The target is a profilin from Streptomyces virginiae, or possibly one domain of it. Its site combines a largely hydrophobic helix face with neighbouring strands and loops.

Target sequence: MDRAAAELRRALAASSCVAQAEILRTDGTARCSTGRFLTTVQEGRRLVRVFDEPADALAHGILVGGRTYAVAEANGHVVHGSHADTGVVAVKCPPFVIVGLYTEGQRPADVVLALDRLAALITSHLQPPGGE

The starting design, a 71-residue minibinder: PSPEERERRLEALLRAVQAGDPEESERLFREMVRASGSPFPAEFLEVFLEALREGDTEKMILIAGMHFVSN

Predicted structure:
Amino acid sequence: MDRAAAELRRALAASSCVAQAEILRTDGTARCSTGRFLTTVQEGRRLVRVFDEPADALAHGILVGGRTYAVAEANGHVVHGSHADTGVVAVKCPPFVIVGLYTEGQRPADVVLALDRLAALITSHLQPPGGE
Amino acid sequence: PSPEERERRLEALLRAVQAGDPEESERLFREMVRASGSPFPAEFLEVFLEALREGDTEKMILIAGMHFVSN
């Protein structure tokens, strides 16, 4: 019993703030995912459009994996929707949009920070120093 | 592993990927996956190795980053 609790605590400390992630192109299609795709093409297209039309997402929520998430924050850079203890955060990172799903036990603010760090990492390592 | 060690492993991996060193890239990614204690090591490794075989450096960086934020 004590070992199981210690293993759970260690797993939570070693695990990220994101349960699953996906990288979308600006046309809403997935560039890559760590498992099954989080979004359909139509869901991805609508999600990418949120950064241009955040008021619609704030009013109607966002649809990801067939589930509607109520949107607490949406602007030209970040979208955060929640459904009970789960949620979705998307961060604009041209030419990509980074999507992260979190579940119970993960803190949304940590998810936003993690995706911002991923966006910074992508930007710095996918733009060659002497090139385009 | 400490947050600083996780960052060091990621930075070392990304340097190897950008240097075009596939053997070092594979070694460092395997070490990163092993050190994370992730329950999903095979899924990340499979996608990374596929990208490596394809020479898709962009995809390798994206997968490494997704692993970092997911584990």

All structures and outcomes here are computed, and none has been tested by experiment.

The binder's fourth helix lies across the site, meeting target Ile23, Cys32 and Phe96 on the strands and Leu118 and Ile122 on the helix. Its first helix reaches target Leu121 and His125. Each variant is made from the current lead, initially the starting design, and compared with it.

Problem: Is the binder predicted to bind better with L10Y and Q18E?

Solution: No, far worse. In the first helix, binder Leu10 rests against target Leu121, and binder Gln18 hydrogen-bonds to the backbone of target His125. The variant cannot be placed reliably on the target, and this pair alone cannot tell us whether the larger ring or the new charge is responsible.

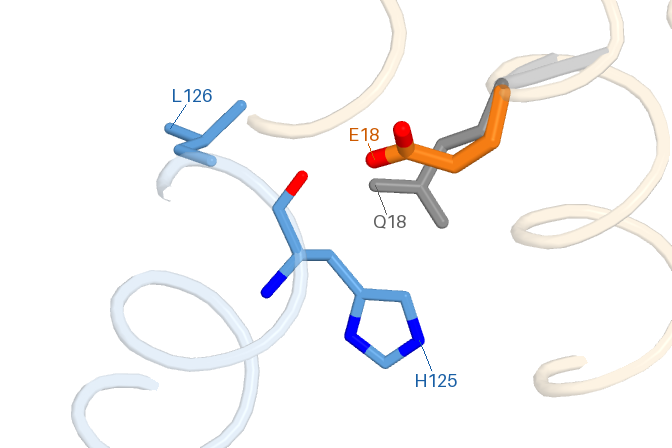
Q18E near target His125 and Leu126, overlaid on the lead's pose, with the old side chain gray, the new one orange and target residues blue. Here and below, any dashes link polar atoms that lie close in one sampled model; only those that persist from model to model count as bonds in the text.

Problem: If Q18L were the only difference from the current lead, would predicted binding stay the same?

Solution: No, it would decrease, and the binding pose becomes uncertain. Leucine's side chain cannot hydrogen-bond, so losing the polar link to target His125 is a likely cause.

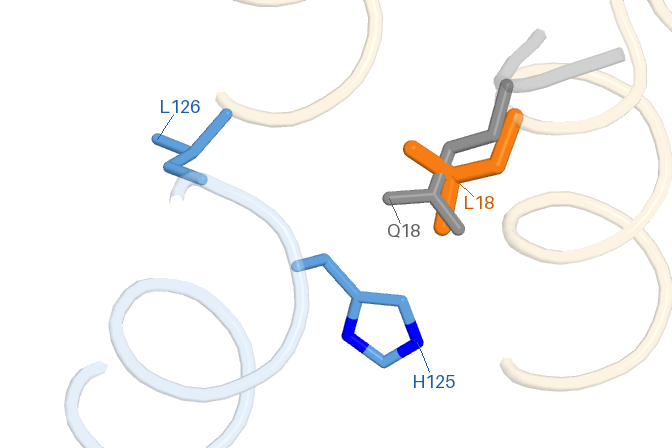
Q18L beside target His125 and Leu126.

Problem: Would the V69L variant be expected to outcompete the current lead?

Solution: No, it would plausibly lose. Binder Val69, late in the fourth helix, fits against target Ala114 and Leu118. Leucine is also hydrophobic but reaches farther, and no dependable pose emerges. The space may suit only a compact side chain.

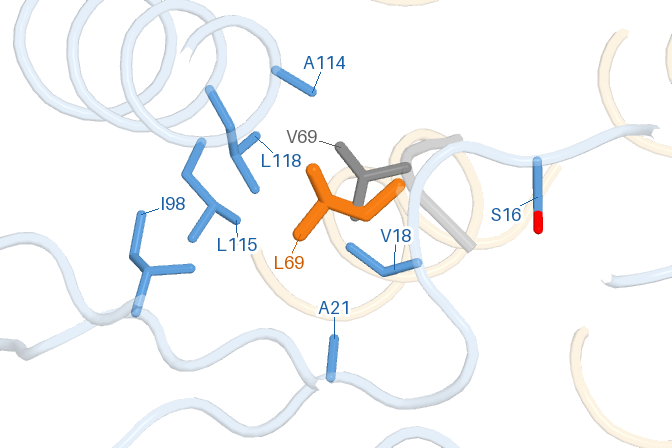
V69L among target Val18, Ala21, Ala114 and Leu118.

Problem: Compared with the current lead, does S70E improve predicted binding?

Solution: No, binding declines. Binder Ser70 makes a backbone hydrogen bond to Ser16 in a target loop. The variant's placement is unclear, but a long, charged glutamate may be hard to accommodate so close to that loop.

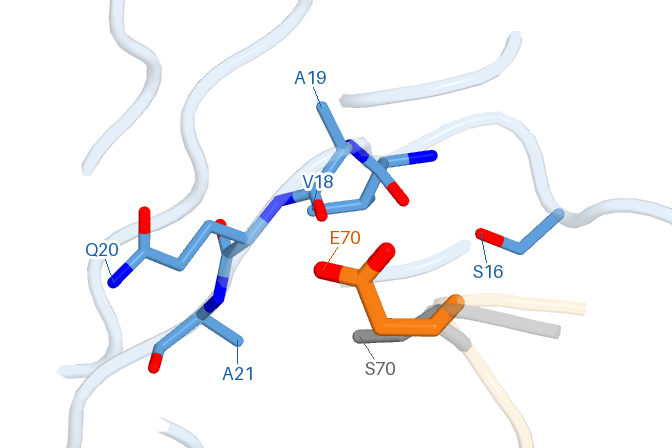
S70E overlaid on the lead's pose, near target Ser16, Val18 and Ala21.

Problem: Would L62K disrupt modelled binding?

Solution: Yes, severely. Binder Leu62, in the middle of the fourth helix, nestles among target Ile23, Cys32, Phe96 and Ile122. With lysine, the model finds no convincing fit. Burying a charge in this nonpolar patch probably costs too much, since nothing there replaces the water it gives up.

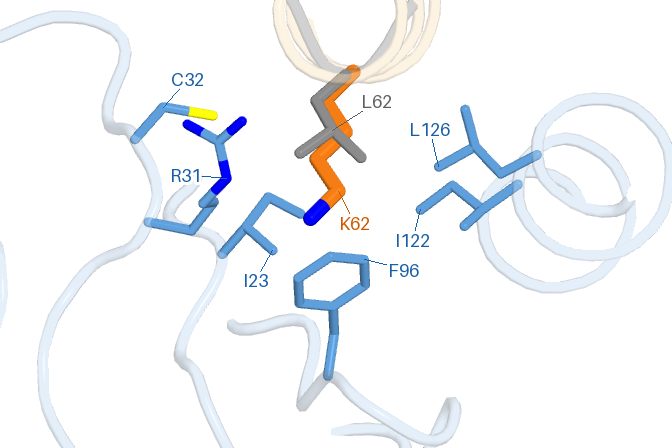
L62K overlaid on the lead's pose, among target Ile23, Cys32, Phe96 and Ile122.

Problem: Is the binder predicted to bind better with Q18E alone?

Solution: No, about the same, so the current lead stays. Binder Glu18 still hydrogen-bonds to target His125, though the original bond to its backbone gives way to a different one. A polar partner seems sufficient here. This also points to L10Y, alone or in combination, as the trouble in the first variant, perhaps because tyrosine is too bulky.

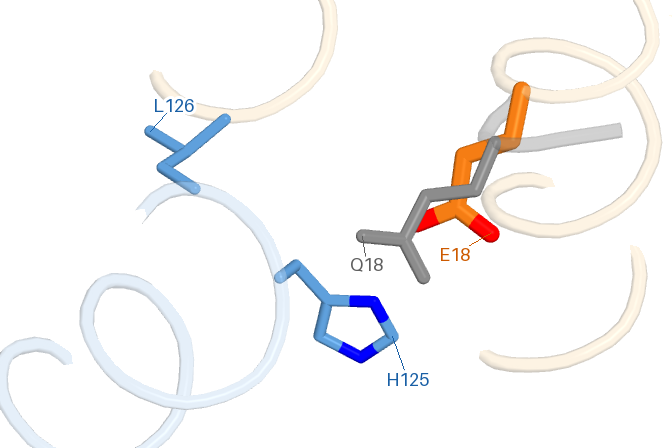
Q18E beside target His125 and Leu126.

Problem: With K59Y as the only difference, would predicted binding stay the same?

Solution: No, it would fall sharply. Binder Lys59, early in the fourth helix, lies against target Cys32. The tyrosine variant has no trustworthy pose, possibly because a broad, rigid ring cannot bend away from the strand as lysine can.

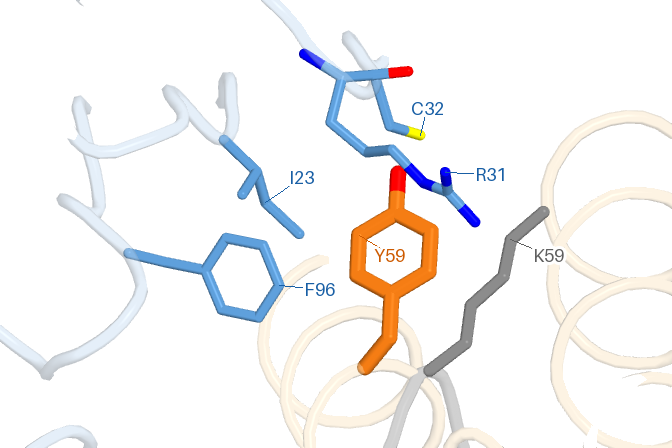
K59Y near target Ile23, Arg31, Cys32 and Phe96.

Problem: Would the M66D variant be expected to outcompete the current lead?

Solution: No, it would plausibly lose by a wide margin. Binder Met66 stretches from the fourth helix over target Ala21, Glu22, Ile23, Cys32 and Ser33. No reliable pose survives the change. Aspartate is probably too short to cover this strand surface and too polar to be buried against it.

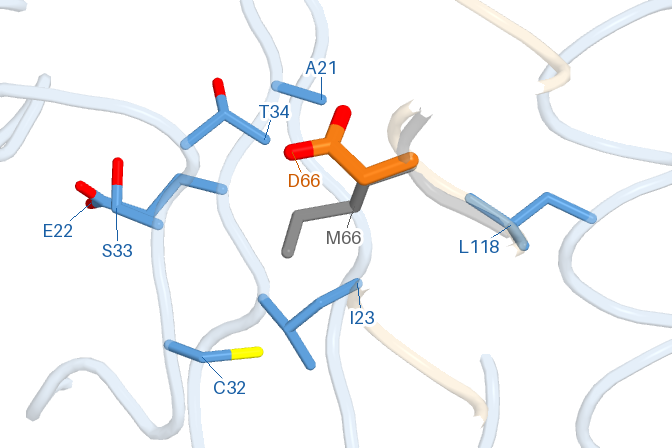
M66D overlaid on the lead's pose, near target Ala21, Glu22, Ile23 and Cys32.

Problem: Does the M66K version improve on the current lead's predicted binding?

Solution: No, binding declines steeply, and the pose is again unresolved. Lysine roughly matches methionine's length and flexibility, and target Glu22 is nearby, yet that is not enough. With both charges faring badly, the position appears to need a nonpolar side chain.

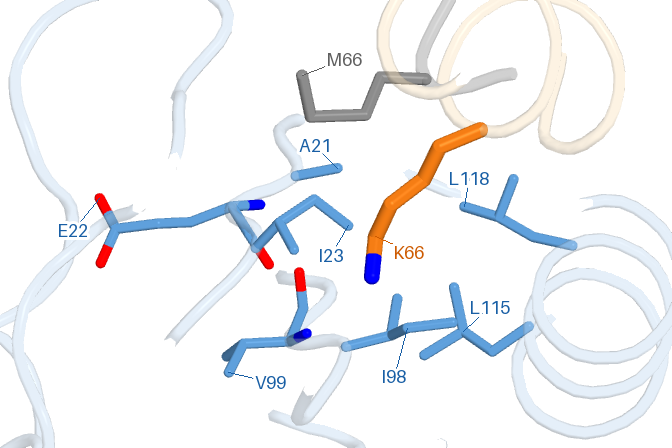
M66K overlaid on the lead's pose, near target Ala21, Glu22, Ile23 and Leu118.

Problem: Would D56Y disrupt modelled binding?

Solution: Yes, badly. Binder Asp56, in the loop before the fourth helix, forms a salt bridge with target Arg31. Tyrosine has no negative charge to offer, and the variant lacks a well-defined pose. The bridge may help anchor this end of the helix.

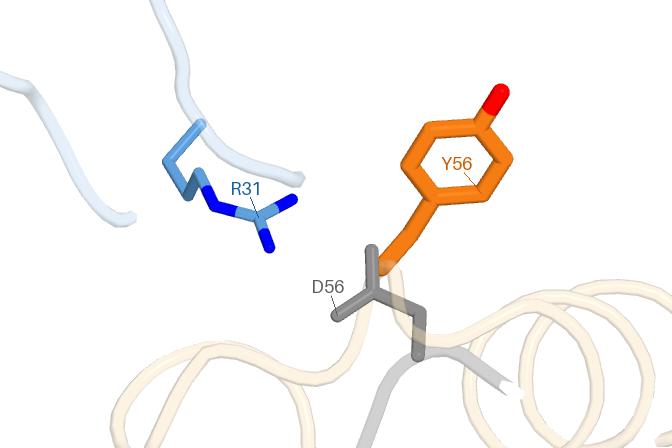
D56Y overlaid on the lead's pose, beside target Arg31.

Problem: Is the binder predicted to bind better with M66Y?

Solution: No, far worse. Tyrosine is uncharged, yet it too leaves the binder without a credible placement. Avoiding charge is therefore insufficient at binder position 66: methionine's slim, flexible chain likely follows the target strands in a way a stiff ring cannot.

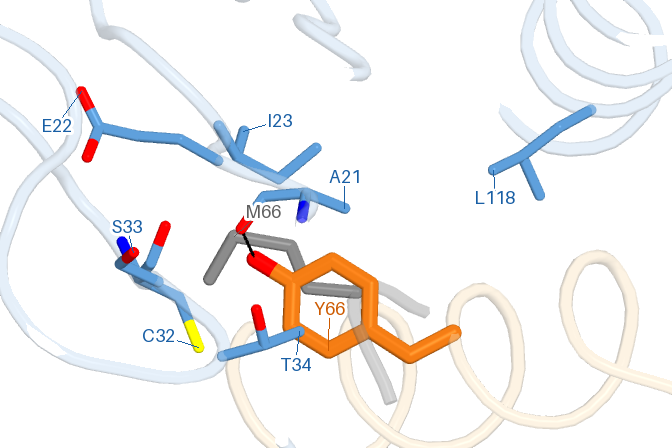
M66Y against target Ala21, Glu22, Ile23, Cys32 and Ser33.

Problem: If S70N and N71D were the only differences, would predicted binding stay the same?

Solution: No, it would drop greatly. Binder Ser70 has its backbone bond to target Ser16, which the terminal binder Asn71 only grazes. The variant's pose is uncertain. Extra bulk at position 70 or extra negative charge at the tail could be responsible, and the two cannot be separated.

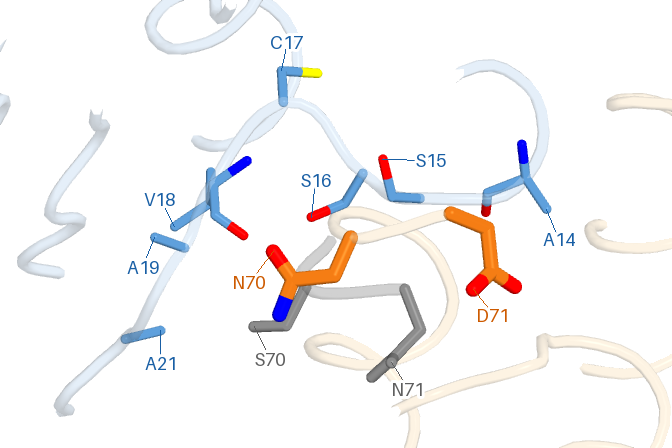
S70N and N71D overlaid on the lead's pose, near target Ser15, Ser16, Cys17 and Val18.

Problem: Would the S70D variant be expected to outcompete the current lead?

Solution: No, it would plausibly lose heavily, with no settled pose. Aspartate is shorter than glutamate but still larger than serine. Every replacement tried at binder position 70 adds bulk, which suggests that a small residue lets the backbone approach target Ser16.

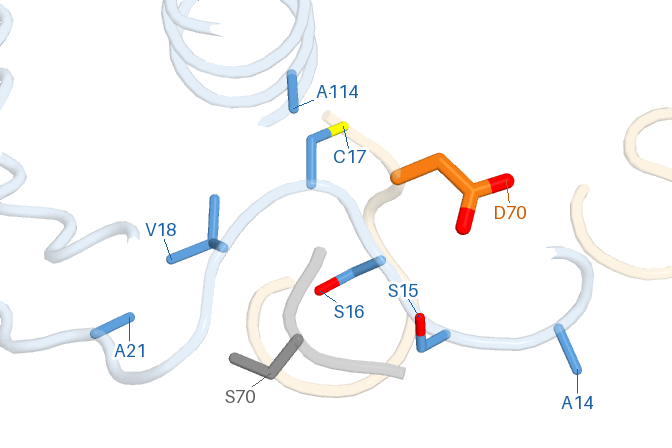
S70D overlaid on the lead's pose, near target Ser16, Cys17 and Val18.

Problem: Compared with the current lead, do L62Q and M66K improve predicted binding?

Solution: No, binding is much weaker, and the binder cannot be positioned with confidence. Both changes put polar groups where the fourth helix covers target Ile23 and Cys32. M66K is already very damaging alone, so this says little about glutamine at position 62.

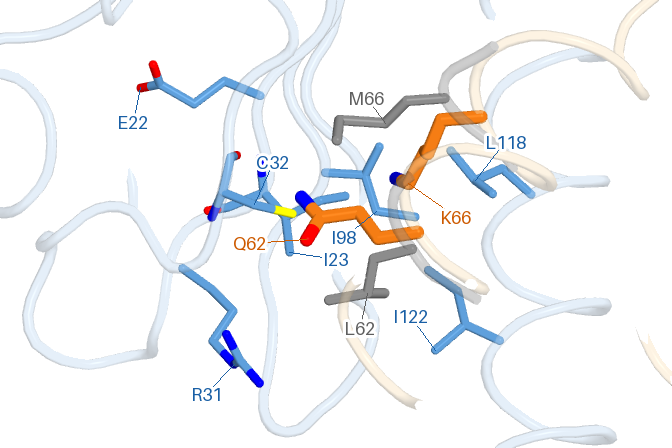
L62Q and M66K overlaid on the lead's pose, near target Ile23, Cys32, Leu118 and Ile122.

Problem: Would E58R with L62F disrupt modelled binding?

Solution: Yes, severely. Binder Glu58 forms a salt bridge with target Arg31 and leans on target Phe96 and Leu126. Arginine would set like charges together, while phenylalanine might overfill the space that binder Leu62 occupies. No dependable pose results, and either change could be the cause.

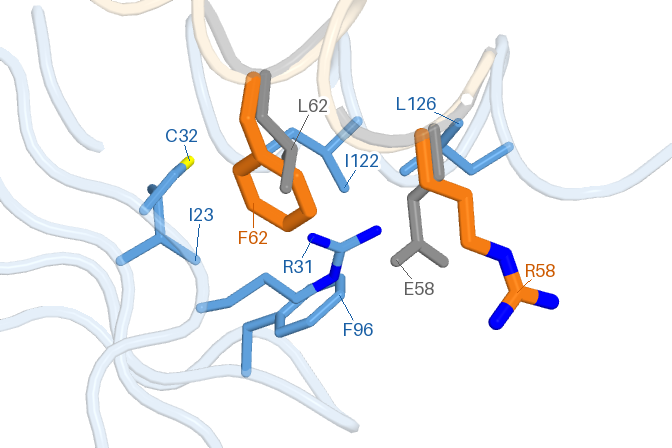
E58R and L62F overlaid on the lead's pose, near target Ile23, Arg31, Phe96 and Leu126.

Problem: Is the binder predicted to bind better with F44Y?

Solution: Yes, better, and this variant becomes the current lead. In the binder's third helix, Tyr44 rests against target Thr34 just as Phe44 does. The added hydroxyl may suit a partly exposed position, but the contacts do not explain the gain.

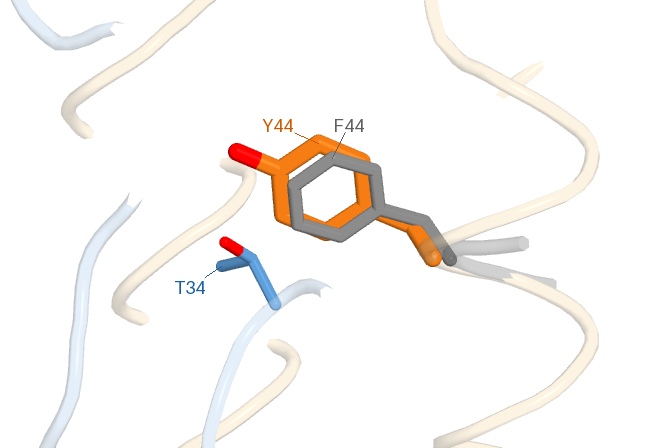
F44Y beside target Thr34.

Problem: If K59A and G65L were the only differences from the current lead, would predicted binding stay the same?

Solution: No, it would increase greatly, and both changes join F44Y in the current lead. Binder Gly65, in the fourth helix, scarcely reaches target Leu118 and Leu121, whereas Leu65 sits against target Leu121 and Ile122. Binder Ala59 gives up lysine's contact with target Cys32 and only brushes Arg31.

Elsewhere, binder Phe68 now meets target Leu121, and binder Ser70 gains a backbone-to-backbone hydrogen bond with target Cys17, while binder Gln18 loses its bond to target His125. Filling a hydrophobic gap with a helix-favoring leucine is an appealing explanation, but neither change is tested alone.

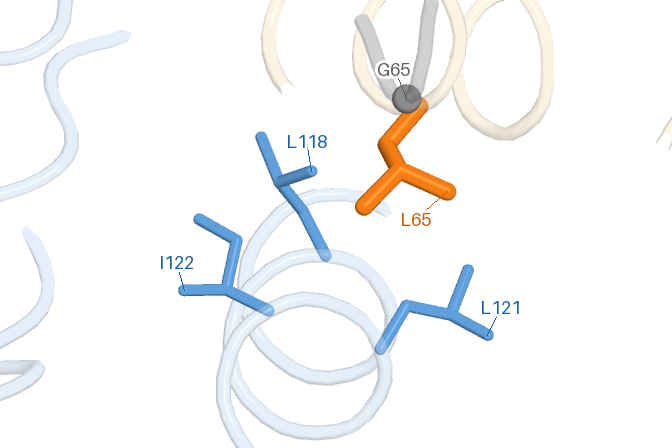
G65L near target Leu118, Leu121 and Ile122.

Problem: Would the variant with S38R and V47I be expected to outcompete the current lead?

Solution: No, it would plausibly lose, so neither change is kept. Binder Ser38, in a loop, has no lasting target contact, while Arg38 reaches target Ser15. In the third helix, binder Val47 rests on target Thr34, but Ile47 only skims Ser33. Binder Val69 also loses target Ala114, and binder Ser70 loses its bond to target Cys17. One of the changes, or both, may shift the binder enough to loosen the end of the fourth helix.

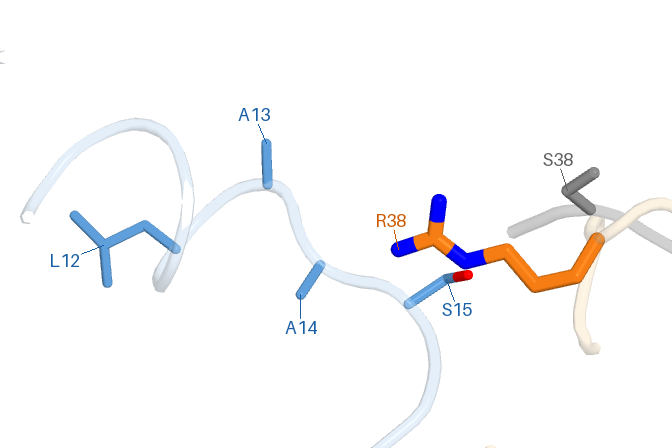
S38R near target Leu12, Ala13, Ala14 and Ser15.

The best design overall carries F44Y, K59A and G65L. It has a confidently modelled interface and is predicted to bind far better than the starting design.

Final sequence: PSPEERERRLEALLRAVQAGDPEESERLFREMVRASGSPFPAEYLEVFLEALREGDTEAMILIALMHFVSN

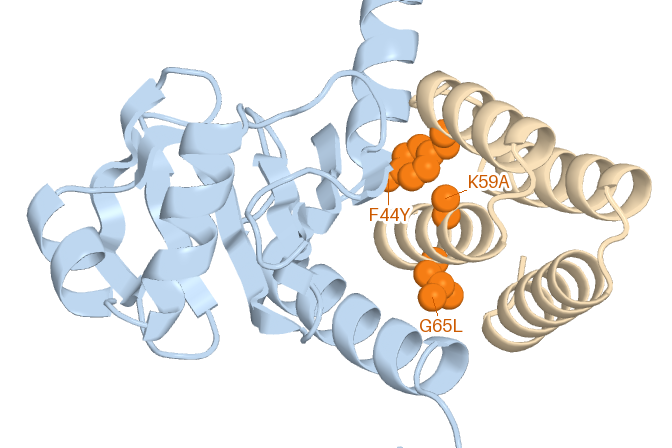
The final complex, with the target pale blue, the binder pale orange and the side chains that differ from the start as orange spheres.

Against this target, the predictions favor a closely fitted hydrophobic face on the binder's fourth helix. Leu62 covers target Ile23, Cys32, Phe96 and Ile122, flexible Met66 spans the strands and target Leu118, and compact Val69 meets target Ala114. Binder Leu65 and Phe68 extend this face over target Leu121, with Leu65 introduced alongside a small alanine at position 59.

Polar contacts flank that core. At one end, the predictions favor keeping acidic Asp56 and Glu58 opposite target Arg31; at the other, a small Ser70 whose backbone bonds to target Ser16 and Cys17. Binder Tyr44 is preferred to phenylalanine beside target Thr34. Position 18 accepts glutamine or glutamate better than leucine in the starting design, although the final design does without its hydrogen bond.

The predictions argue against charge at binder positions 62 and 66, tyrosine at 56, 59, 66 and probably 10, and larger side chains at 69 and 70. Added bulk appears most promising where a real gap faces the target's hydrophobic helix.